The target was single-stranded DNA-binding protein from Acetobacter.

Target sequence: MPSVHVLTGHIGKNPEVHTFESGKQKASFSVAVNAGYMKDGEWQDETDWHDVVTFSPELIEKLTANPVKGRLVQVTGPLKPRKYTKQGESSPRTSWETIAFSRASVVFLGGKNTENDGGDNAG

Starting binder sequence: NLTPDQAATHAHHAWMANRGEPKRQQVIGLRDWARSAAANAGDPNLARFSQLLARALDKLDLDKVQALSDNDFDYLMLMILFDVHDELARELQ

Folding the sequences together gives this model.
């Protein structure tokens, strides 16, 4: 059953861009989502990493116009499974990618945790 | 009305519902879904998205599609969804 994810976190690295023979492009990046919790009165740091993929030219332009590493973002889109077998392993693994369809699928937030100019918001 | 992102998400969901079928059948299933949604959806943006999607899928040569690797098939389907998404977004500007 398909799902739509909304995730908030920090972009790990500047996006990787691949150009196909047709000239169309794919961009991919990862988002670090805070998954910390309280255990026995002590805060436990934990980070969940989420892969994001887009084929939107407008979103790719937005993601590559300036460095975005470390920017706080909200990403919205459906999940797609991708299976692969790592060298040296006998069983396939599944990774999940969030598909970001448009420029609006990735919203830069005013990030307290970044050194950037305060985000790519409309304000 | 649904946004183009939401319309594309519905179509992505419809594609995934047939994920275990042969590639040819995944295309046919999505096309049949799109034709039905174009005729019957209460939301005009979903109806228009679905009309554009059905037209795009009608252009595919299903024998060539069936011969694609799994990765090439997935990228073809995603690029079609993105192209239709972008066309709808342009119409709504």

All structures and effects on binding described here were predicted by computation, and none was measured in the laboratory.

## Asp5 to tryptophan

The first mutant, D5W, was predicted to impair binding. Asp5, in the binder's first helix, had formed hydrogen bonds with target Ser102 and Ser105, whereas the mutant could not be placed reliably on the target. A bulky indole was probably a poor substitute for a small carboxylate beside these serines.

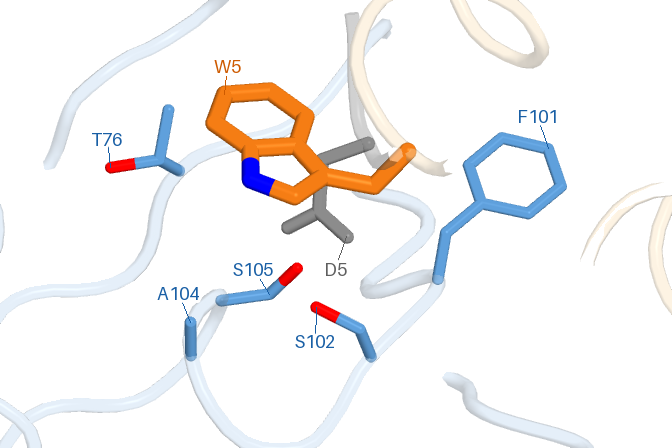
D5W near target Ser102 and Ser105, with the old side chain in gray, the new one in orange and target residues in blue. Here and below, any dashes link polar atoms that lie close in one sampled model; the text goes by what most predictions agree on, which may be fewer bonds.

## Phe82 to tyrosine

F82Y was inferior to the parent by the score. Phe82, in the binder's fifth helix, lay against target Thr54, Phe55, Ser56, Ile99, Ala100 and Phe101. With tyrosine, the binding arrangement became uncertain, suggesting that this largely nonpolar site had little room for an added hydroxyl.

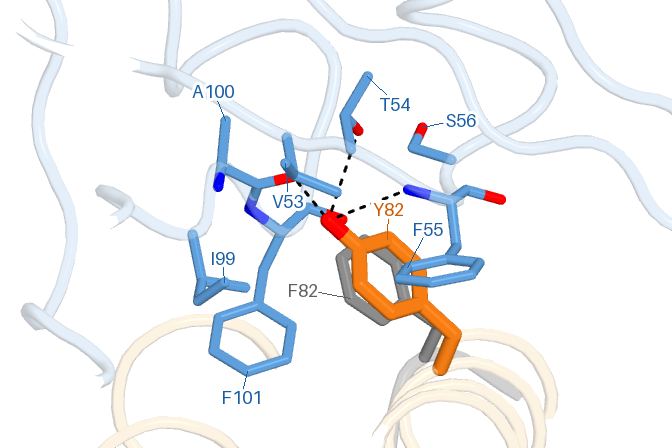
F82Y among target Thr54, Phe55, Ser56, Ile99, Ala100 and Phe101.

## Ala8 to proline

A8P left predicted binding essentially unchanged and was not retained. Proline rested on target Phe101 as alanine had, apparently tolerated this early in the first helix. Binder His10 gained contact with target Pro2, while binder Asp5 lost its hydrogen bond to target Ser105 and binder His85 left target Phe101.

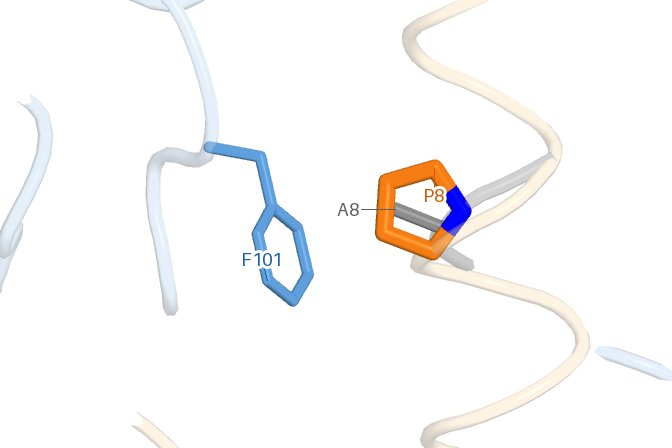
A8P beside target Phe101.

## Asp74 to tyrosine

Binding was predicted to weaken with D74Y. In the fifth helix, Asp74 had lain against target Lys80 and formed a salt bridge with it. The mutant yielded no dependable model of the complex, plausibly because a large, neutral ring could not replace that charge pairing.

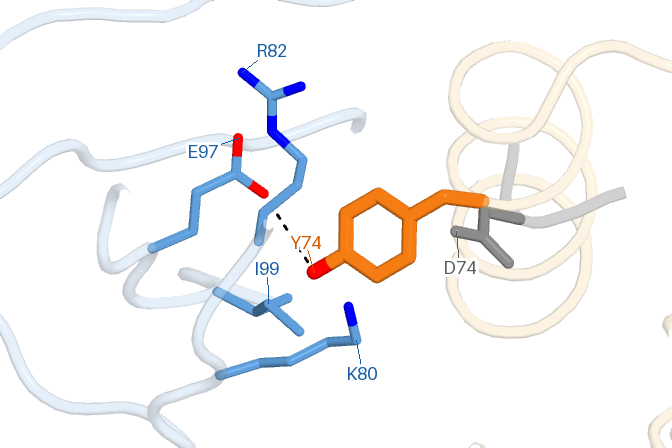
D74Y with target Lys80, Arg82, Glu97 and Ile99.

## Met79 to valine

M79V was predicted to improve binding, and this mutant became the parent. Valine kept methionine's contacts from the fifth helix to target Lys24 and Phe55. Binder His10 gained contact with target Pro2, but binder Tyr75 lost both its packing and its hydrogen bond with target Lys26. The contacts did not clearly explain the gain, although a shorter, less flexible side chain may have covered the same surface at a lower entropic cost.

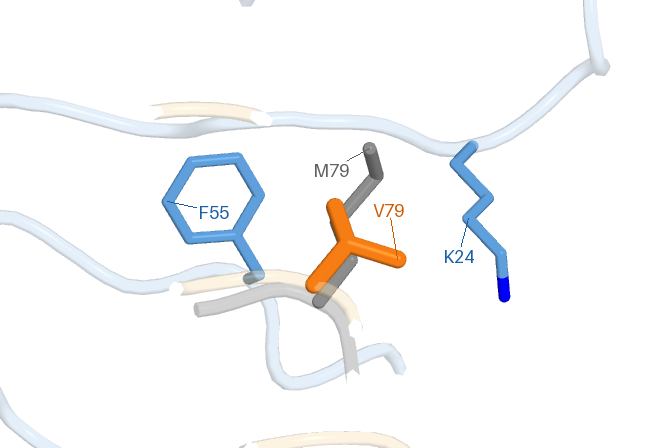
M79V beside target Lys24 and Phe55.

## Met16 to alanine

By the score, M16A was inferior to the parent. Met16 had reached from the first helix to target Pro81, whereas alanine made no lasting contact, and binder Leu78 also lost touch with target Ile99. The longer nonpolar side chain seemed to support this part of the interface.

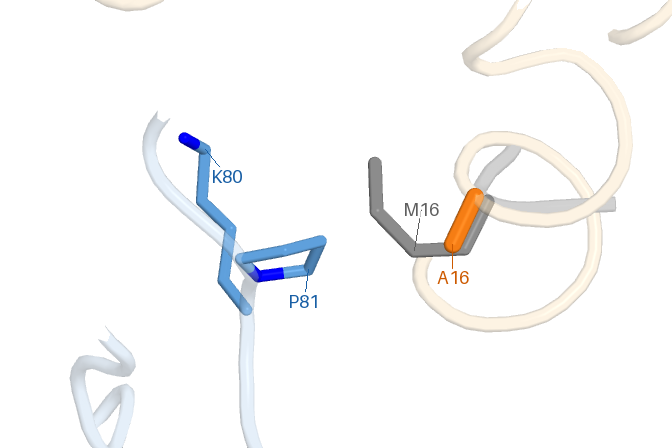
M16A near target Lys80 and Pro81.

## Leu78 to phenylalanine

L78F was predicted to impair binding severely. Leu78, in the fifth helix, had nestled among target Phe55, Lys80 and Ile99, but the mutant's position on the target was left in doubt. The rigid ring was probably too large for the space that leucine occupied.

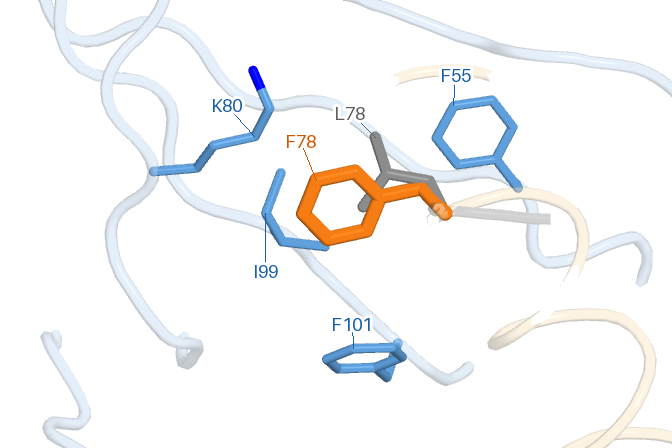
L78F among target Phe55, Lys80, Ile99 and Phe101.

## His12 to phenylalanine

The H12F change was predicted to strengthen binding and was carried forward. His12, in the first helix, had touched target Pro78 and Lys80. Phenylalanine kept these contacts and extended to target Leu79 and Ile99, although binder Leu78 lost contact with the latter. A nonpolar ring likely matched this hydrophobic strand surface better than the polar imidazole.

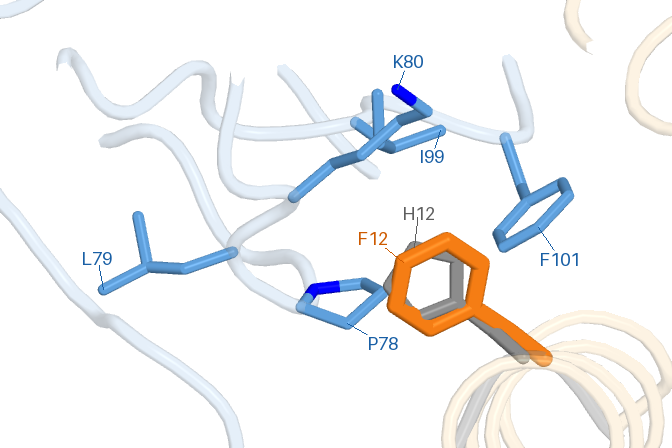
H12F with target Pro78, Leu79, Lys80 and Ile99.

## Asp5 to tyrosine

D5Y was far inferior by the score. The parent's Asp5 still formed hydrogen bonds to target Ser102 and Ser105, and tyrosine, like tryptophan before it, gave no trustworthy binding geometry. Its hydroxyl apparently could not compensate for the added bulk or the lost charge.

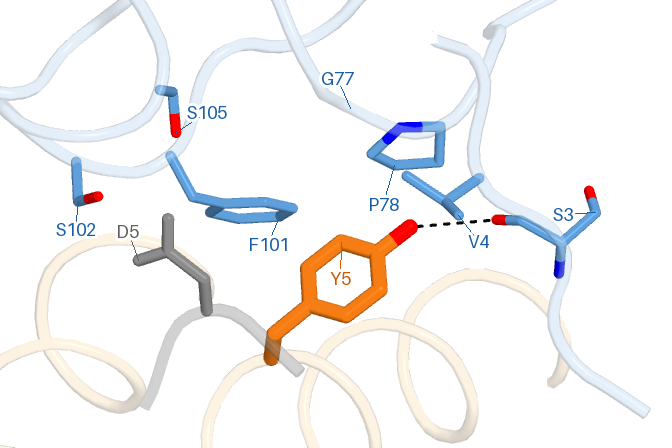
D5Y near target Phe101, Ser102 and Ser105.

## Asn71 to aspartate

Predicted binding improved with N71D, which gave the next parent. Neither side chain made a persistent target contact from this position in the fifth helix, so direct contacts did not explain the result. Elsewhere, binder Met16 regained contact with target Pro81, and binder Asp86 moved away from the like-charged target Glu58, while binder Arg19 approached the like-charged target Lys80. Longer-range attraction to the target's basic residues may have contributed.

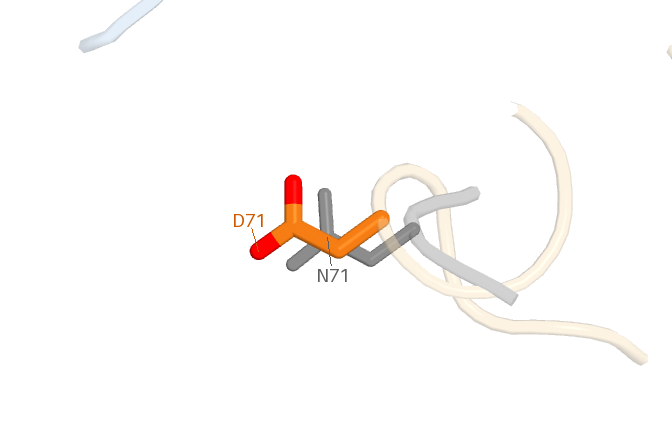
N71D, with no target residue close enough to be drawn.

## Phe82 to leucine

F82L was predicted to weaken binding greatly. Phe82 had spanned the target surface from Thr54, Phe55 and Ser56 to Ile99, Ala100 and Phe101, and with leucine no convincing complex emerged. Together with F82Y, this suggested that the site needed both the shape of a phenyl ring and its nonpolar tip.

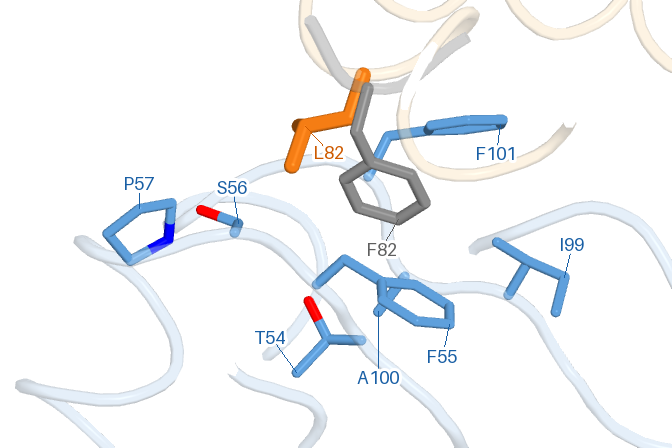
F82L among target Thr54, Phe55, Ser56, Ile99, Ala100 and Phe101.

## Leu78 to tyrosine

The L78Y mutant was markedly inferior by the score. Tyrosine kept leucine's contacts with target Phe55 and Lys80 and also reached Ile99. Binder Arg19 moved from target Lys80 onto Pro81, but binder Asp74 no longer packed against target Lys80, nor binder Val79 against target Phe55. As with L78F, an aromatic ring seemed too bulky, here gaining contact at its neighbours' expense.

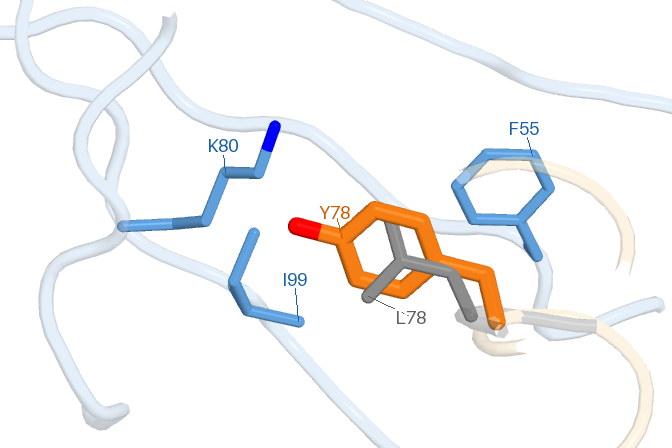
L78Y among target Phe55, Lys80 and Ile99.

## His10 to asparagine

H10N made no appreciable difference to predicted binding, and the parent was kept. His10, in the first helix, had leaned on target Pro2, which asparagine only grazed. This contact near the target's amino terminus therefore appeared to contribute little.

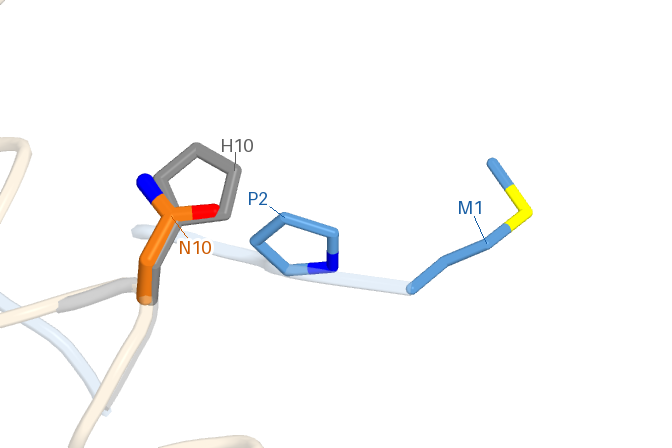
H10N near target Met1 and Pro2.

## Tyr75 to phenylalanine

Y75F was predicted to impair binding. Both rings lay against target Phe20 and Phe55 from the fifth helix, but binder Met16 lost contact with target Pro81 in the mutant. Local contacts offered no clear explanation, since the parent's hydroxyl was no longer hydrogen-bonded to target Lys26, though a polar group may still have been preferable there.

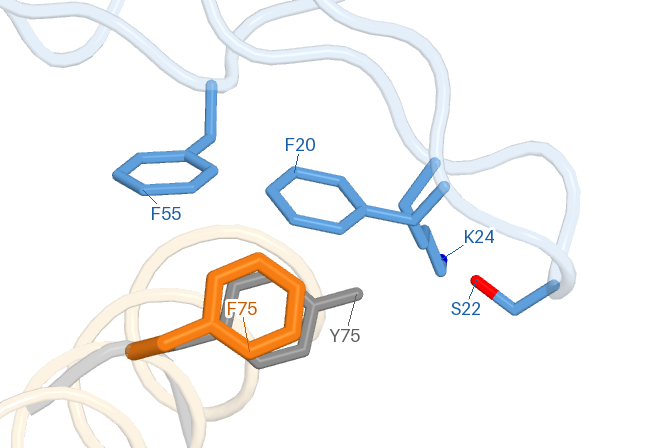
Y75F with target Phe20, Ser22, Lys24 and Phe55.

## Tyr75 to aspartate

Y75D was superior by the score and replaced the parent. Aspartate preserved the contacts with target Phe20 and Phe55 and added a salt bridge to target Lys26, while binder Leu78 regained target Ile99. Read alongside Y75F, this implied that polarity, and particularly negative charge, mattered more here than an aromatic ring.

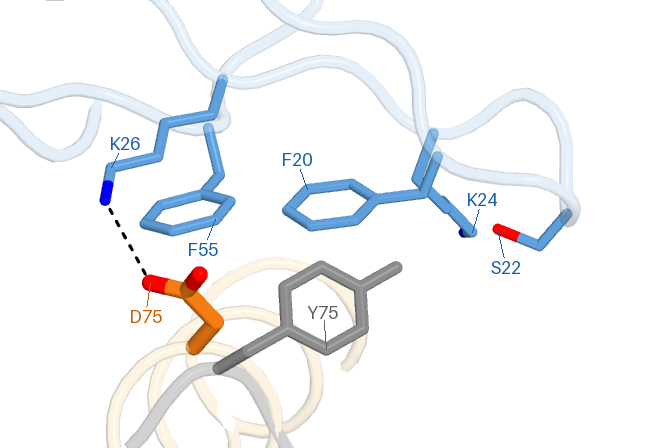
Y75D with target Phe20, Lys24, Lys26 and Phe55.

## Gly20 to aspartate

With G20D, predicted binding stayed about level, and the change was not adopted. Gly20, in a binder loop, had no stable target contact, whereas aspartate formed a salt bridge with target Lys83. Solvent exposure, or the loss of glycine's backbone freedom, may have offset the new attraction.

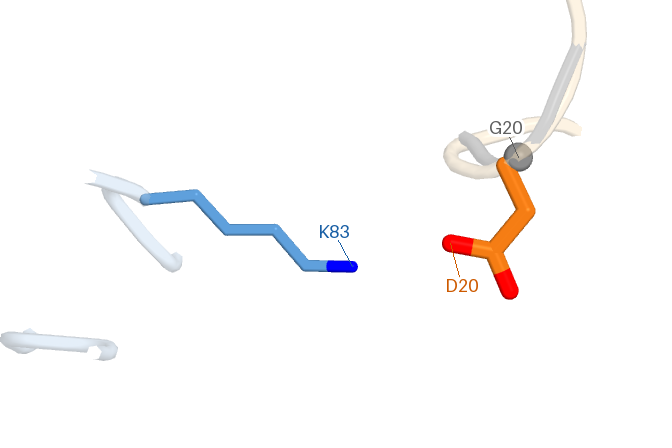
G20D beside target Lys83.

## The resulting design and the target's preferences

The best design combined H12F, N71D, Y75D and M79V. It was far superior to the starting binder by the score, and its interface was predicted with confidence. In this model, binder Asp71 also formed a salt bridge with target Arg82, which had not been evident when that change was introduced.

Final binder sequence: NLTPDQAATHAFHAWMANRGEPKRQQVIGLRDWARSAAANAGDPNLARFSQLLARALDKLDLDKVQALSDDDFDDLMLVILFDVHDELARELQ

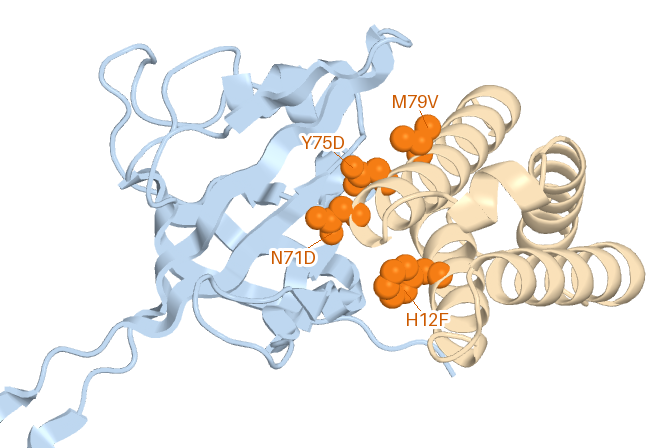
The final complex, with the target in pale blue, the binder in pale orange and side chains that differ from the start as orange spheres.

The predictions favored a closely fitted nonpolar centre, supplied by the binder's first and fifth helices. This meant phenylalanine at binder position 82 against target Phe55, Ile99 and Phe101, leucine at 78 beside it, and phenylalanine at 12 over target Pro78 to Lys80. Compact valine suited binder position 79, whereas position 16 benefited from methionine's reach toward target Pro81.

Around this centre, the predictions favored aspartates: at binder position 5 for target Ser102 and Ser105, and at 71, 74 and 75 for target Arg82, Lys80 and Lys26, respectively. Binder positions 8, 10 and 20 tolerated the changes tried, and a new salt bridge did not guarantee a gain. The computed results argued against large aromatic residues at binder positions 5, 74 and 78, tyrosine or leucine at 82, alanine at 16, and a wholly nonpolar ring at 75.